# Shaping an antibody against an archaeal FeS cluster biogenesis domain

Our target was an FeS cluster biogenesis domain-containing protein from an Archaeoglobales archaeon. The site spanned a helix and neighboring strands and loops.

Target: MLISEKAVEYLRENSIKEIRLSLFFDCSIKIKIELRKETSGQGIDFGGINVIADEDTLLFLEGLVIDVDLSNGGLIFRPE

Starting antibody Fv: VH: QVQLQQSGAELVKPGASVKISCKASGVSSTYLIINWVKQRPGKGLEWIGQIISIIDEINYNGKFKGKATLTADKSSSTAYMQLSSLSSEDSAVYFCARAMYLNNQLTILYWGQGTSVTVSS VL: DIQMTQTTSSLSASLGDRVTISCRASQDISYELNWYQQKPDGTVKLLIYYTNYLDSGVPSRFSGSGSGTDYSLTISNLEQEDIATYFCQQDNSPPWTFGGGTKLEIK

Every structure and outcome here was computed, and none was measured. H: and L: mark the antibody's heavy and light chains, each numbered sequentially; target residues have no prefix. Each candidate was built on the baseline, the best design so far.

## The first CDR loops

We began with H:Y31G/L:Y31N. The heavy-chain tyrosine lay against L59, while the light-chain one had no stable contact. Taken alone, this variant was predicted to bind more tightly, and it became the baseline. Neither new residue held the target, so the contacts left the gain unexplained.

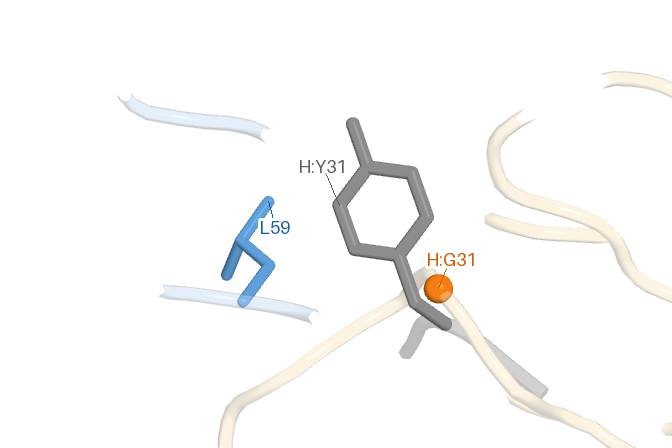
H:Y31G beside L59, with the old side chain gray, the new one orange and the target blue. Only one of the repeated predictions is pictured each time, with dashes for its possible hydrogen bonds; the text counts only contacts that most of the models share.

Next came H:T30E/H:I33V, where only the isoleucine had a steady partner, F60. So changed, the antibody was expected to bind more strongly, and both changes stayed. H:E30 reached L59, while H:V33 only grazed F60. The added helix contact may have helped, but neither change was tested alone.

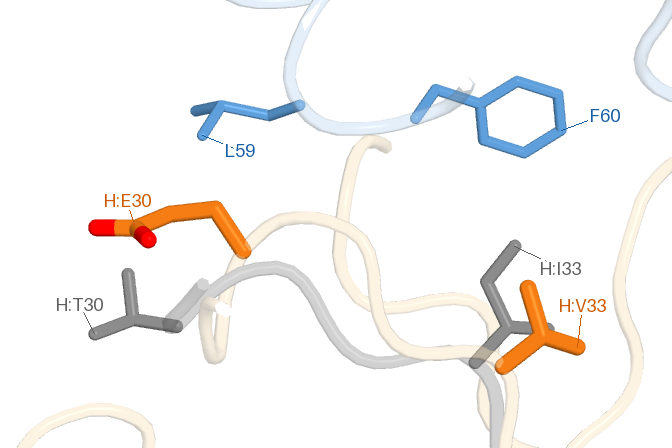
H:T30E/H:I33V with L59 and F60.

## The third CDR loops

H:Y101F altered a tyrosine that touched K30, I31, F60 and F77 and hydrogen-bonded to the I31 backbone. The computed verdict was an improvement, giving a new baseline. The pose shifted, and the ring added L23 and L61 to its partners. Such greasy surroundings probably suited a ring without a hydroxyl, even at the cost of a hydrogen bond.

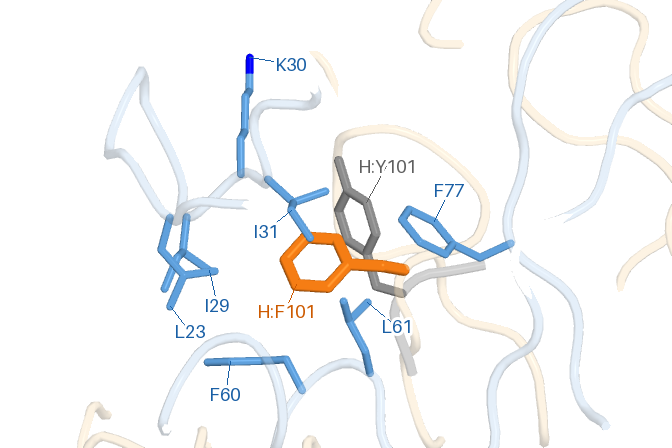
H:Y101F among L23, I31, F60, L61 and F77.

H:N104V replaced an asparagine paired backbone to backbone with I31. The thing to know is that it weakened the modelled interaction. Valine kept the bond and leaned on I31, but H:F101 lost F77, perhaps the more valuable contact.

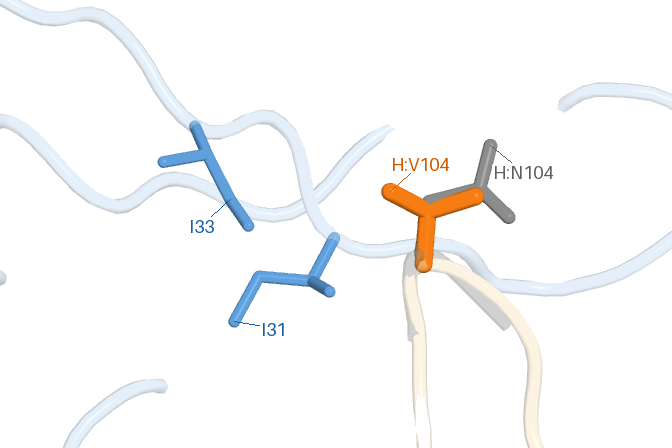
H:N104V with the target's I31 and I33.

L:S93D changed a serine that brushed C27. This candidate was predicted to bind about as tightly as the baseline, and was not kept. Aspartate also just brushed C27, its charge probably staying in water.

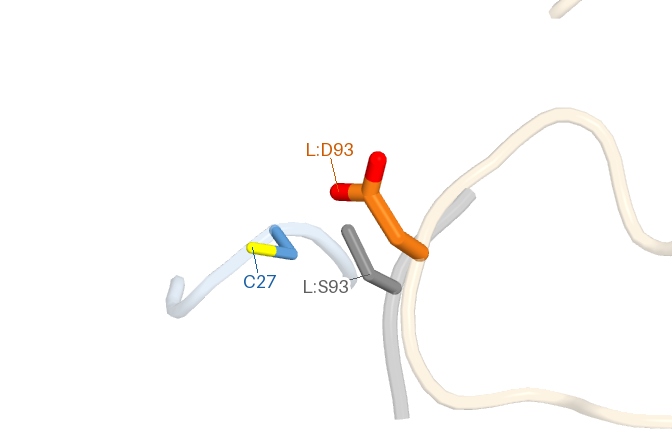
L:S93D beside C27.

## The second CDR loops and their neighbors

In H:I55F/L:Y53I, the old isoleucine rested on F60, and the tyrosine on D69, N72 and I76. With these changes, the antibody was expected to bind far less strongly. In a shifted pose, H:F55 met L23 and I29 instead, and L:I53 kept only I76. Either change could have been responsible.

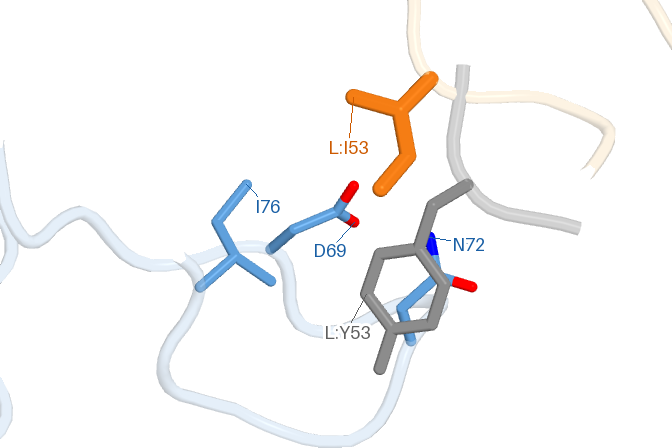
L:Y53I with D69, N72 and I76.

H:I55Y/L:Y49M replaced that same isoleucine and a framework tyrosine that skimmed I76 and F77. The prediction was a large setback. No reliable pose emerged, leaving no contacts to interpret.

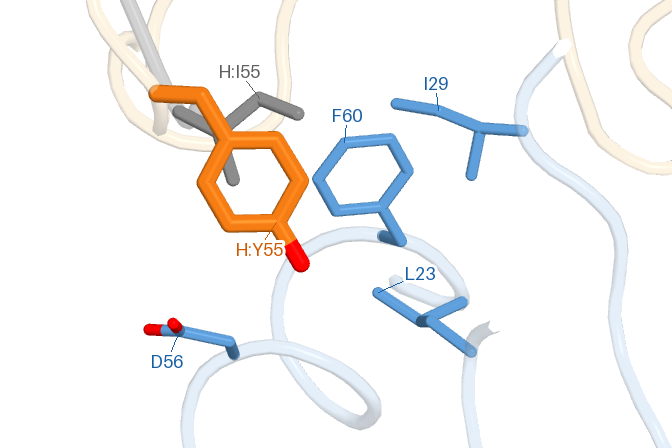
H:I55Y with L23, I29, D56 and F60.

H:Q105A/L:S93G trimmed a glutamine lying against K30 and the serine near C27. The pair greatly weakened the modelled interaction. Neither smaller residue held the target, and H:L102 lost its backbone bond to F77. The glutamine may have braced CDR-H3, although its role was not isolated.

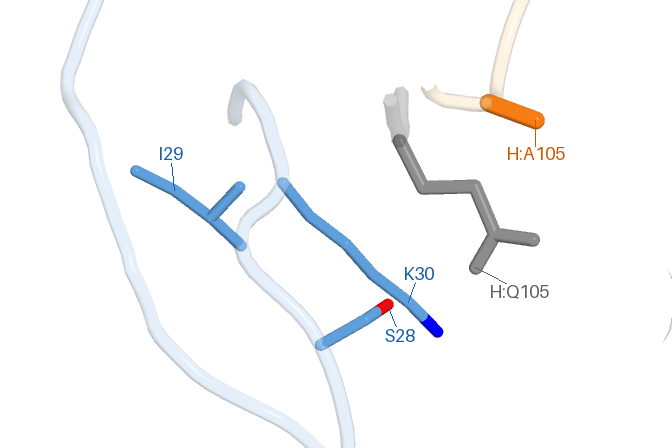
H:Q105A with S28, I29 and K30.

H:S53P changed a serine with no lasting target contact. On its own, it was predicted to make binding far looser. Proline made no contact either, but the pose moved, and H:I52 and H:I54 left F60. Its rigid backbone probably reshaped the loop.

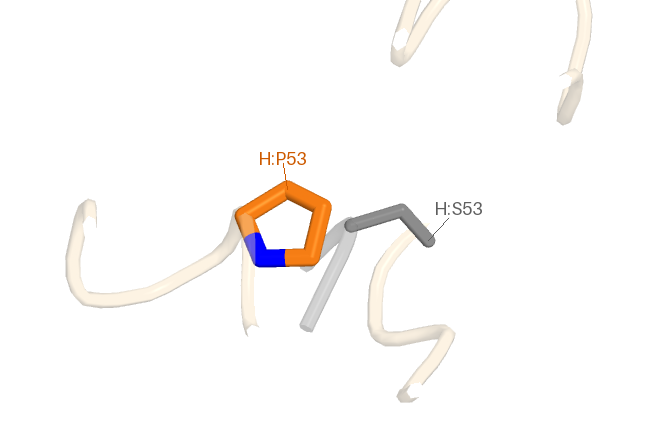
H:S53P, with no target residue near enough to draw.

L:Y53R replaced the ring covering D69, N72 and I76. With arginine there, the antibody was expected to bind less strongly. It only skimmed those residues, suggesting that a flat ring served better than a positive charge, even beside acidic D69.

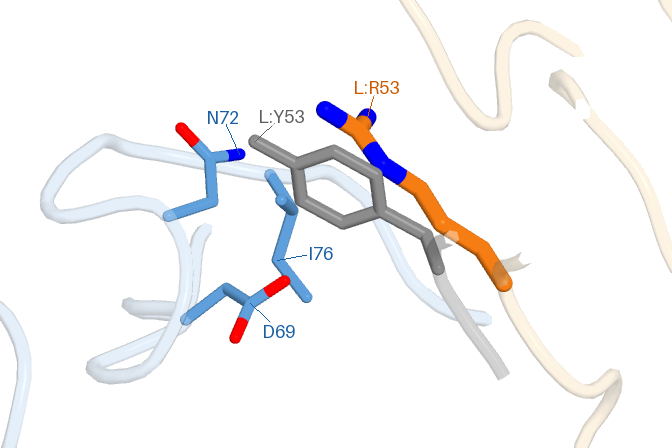
L:Y53R with D69, N72 and I76.

## Around K30 and the helix

L:E32R/L:P94A altered a glutamate salt-bridged to K30 and a proline resting on C27. In summary, it was a large predicted setback. Both contacts vanished and the pose shifted, so either loss might have mattered.

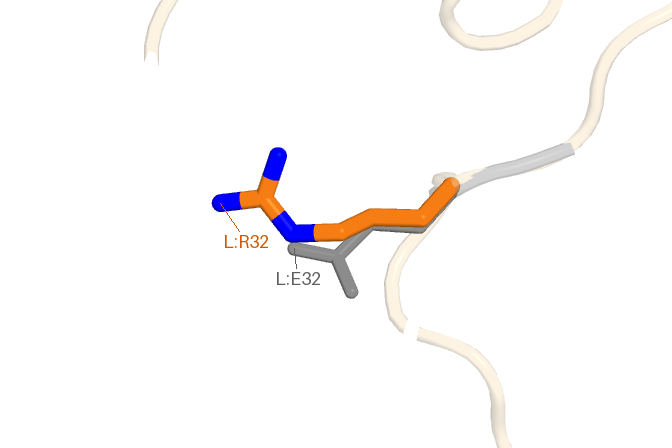
L:E32R, with the old binder laid onto the new pose and no target residue in range.

H:I55N put a polar amide in place of the isoleucine on F60. This greatly weakened the computed interaction. Asparagine merely grazed F25, and as the pose moved, H:V33 and H:I52 also left F60. These hydrophobic residues seemed to work as a cluster.

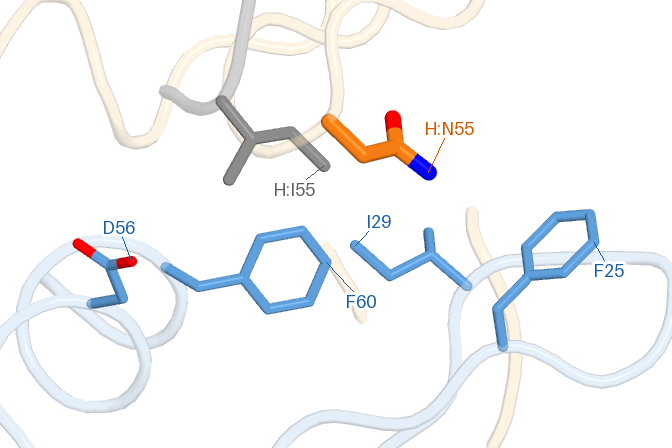
H:I55N with F25, I29, D56 and F60.

Then L:E32R appeared by itself, reversing the charge opposite K30. Taken alone, it was predicted to bind far less tightly than the baseline. The salt bridge disappeared and the pose shifted, plausibly because arginine and lysine repel. The damage therefore needed no change at L:P94.

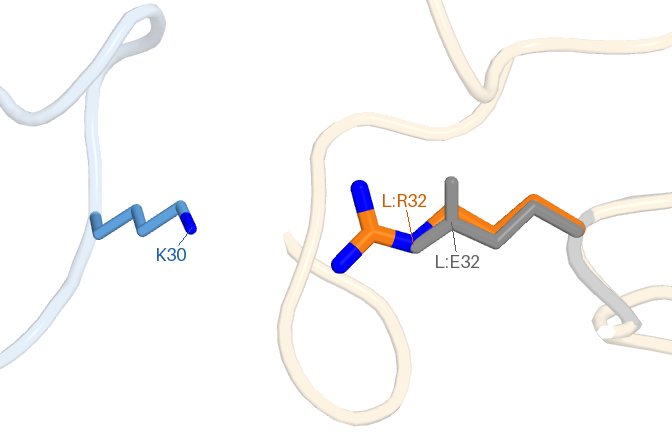
L:E32R with K30, the old binder laid onto the new pose.

H:S29Y enlarged a serine that lightly touched E62. This antibody was expected to bind less strongly. Tyrosine found no steady partner, and the pose shifted. H:V27 and H:S28 engaged E62, apparently a poor trade for contacts lost at L59 and F60.

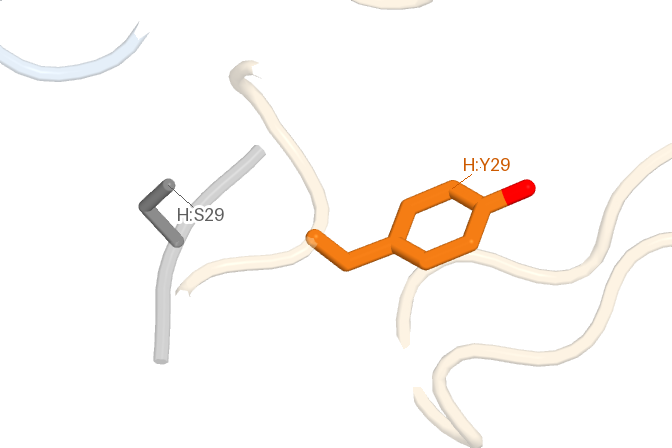
H:S29Y, with the old binder laid onto the new pose and no target residue in range.

H:I52F put a ring in place of another isoleucine on F60. The computed result was a large setback. Phenylalanine reached L23, I29 and F60, but in the altered pose H:F101 lost L23 and L61. The extra bulk may have unseated that central ring.

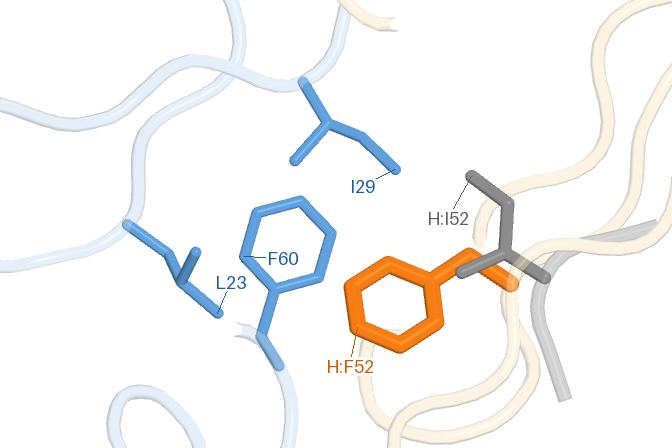
H:I52F with L23, I29 and F60.

## The rim and the F77 strand

H:S29G/L:S93N changed the serines that grazed E62 and C27, respectively. Together they greatly weakened the predicted interaction. Both light touches disappeared, and a shifted pose drew H:V33 and H:I52 off F60. Glycine may have loosened CDR-H1, but the two effects could not be separated.

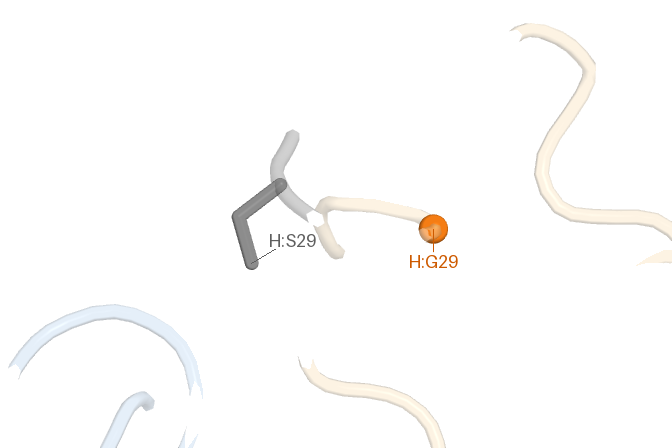
H:S29G, with the old binder laid onto the new pose and no target residue in range.

H:I55W/L:Y53T revisited the isoleucine on F60 and the tyrosine over D69, N72 and I76. This candidate was predicted to bind far less tightly. Tryptophan touched L23, I29 and F60 and hydrogen-bonded to D56, but threonine scarcely reached D69, and H:F101 and H:L102 lost F77. Those losses probably outweighed the gains.

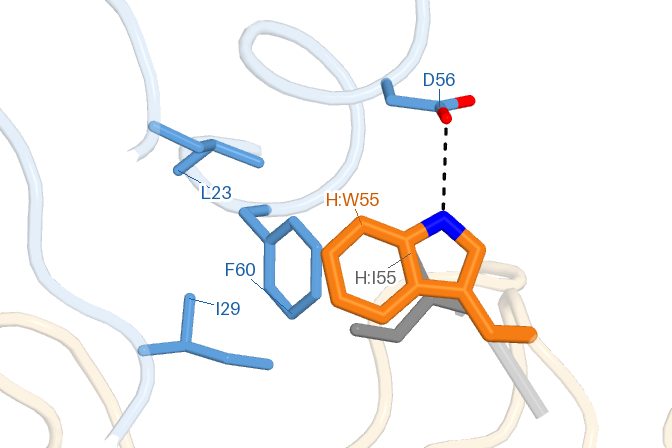
H:I55W with L23, I29, D56 and F60.

H:I52L/H:L102I swapped isomers at a side chain on F60 and a residue backbone-bonded to F77. So changed, the antibody was expected to bind far less strongly. Altered branching may have spoiled the fit, but there was no trustworthy pose to show why.

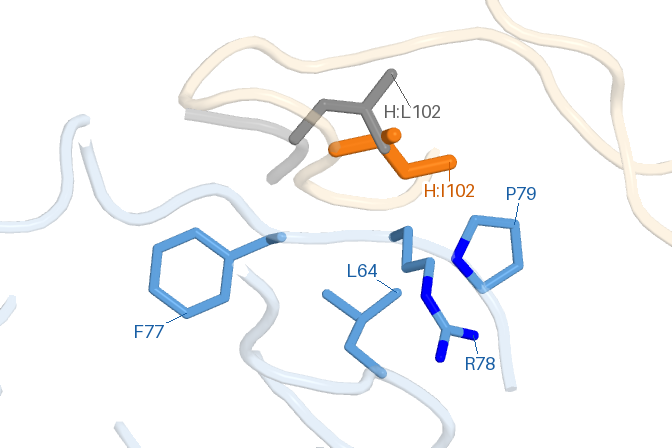
H:L102I with L64, F77, R78 and P79.

## The whole interface

The best design was the third candidate, carrying H:T30E/H:Y31G/H:I33V/H:Y101F/L:Y31N. It was predicted to bind far better than the start, with a confidently modelled interface.

Final design: VH: QVQLQQSGAELVKPGASVKISCKASGVSSEGLVINWVKQRPGKGLEWIGQIISIIDEINYNGKFKGKATLTADKSSSTAYMQLSSLSSEDSAVYFCARAMFLNNQLTILYWGQGTSVTVSS VL: DIQMTQTTSSLSASLGDRVTISCRASQDISNELNWYQQKPDGTVKLLIYYTNYLDSGVPSRFSGSGSGTDYSLTISNLEQEDIATYFCQQDNSPPWTFGGGTKLEIK

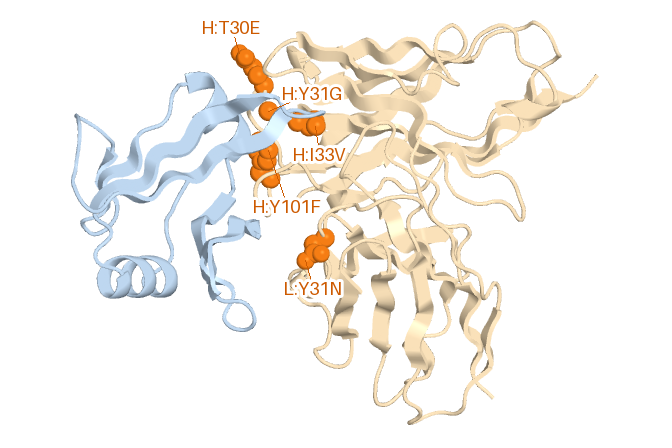
The final complex, with the target pale blue, the binder pale orange and the changed side chains as orange spheres.

So what did this target want? The predictions favored phenylalanine at H:101, nestled among L23, I31, F60, L61 and F77. They favored aliphatic side chains around F60, supplied by H:V33, H:I52, H:I54, H:I55 and H:L106, while the backbones of H:L102 and H:N104 bonded to F77 and I31. On the light chain, they favored an acid at L:32 facing K30, and tyrosine at L:53 across D69, N72 and I76.

They argued against a ring at H:52 or H:29, proline at H:53, asparagine at H:55, valine at H:104, and arginine at L:32 or L:53. Aromatics at H:55 also fared badly, though only ever alongside another change. Above all, the predictions favored keeping H:F101 seated and F60 enclosed over adding contacts elsewhere.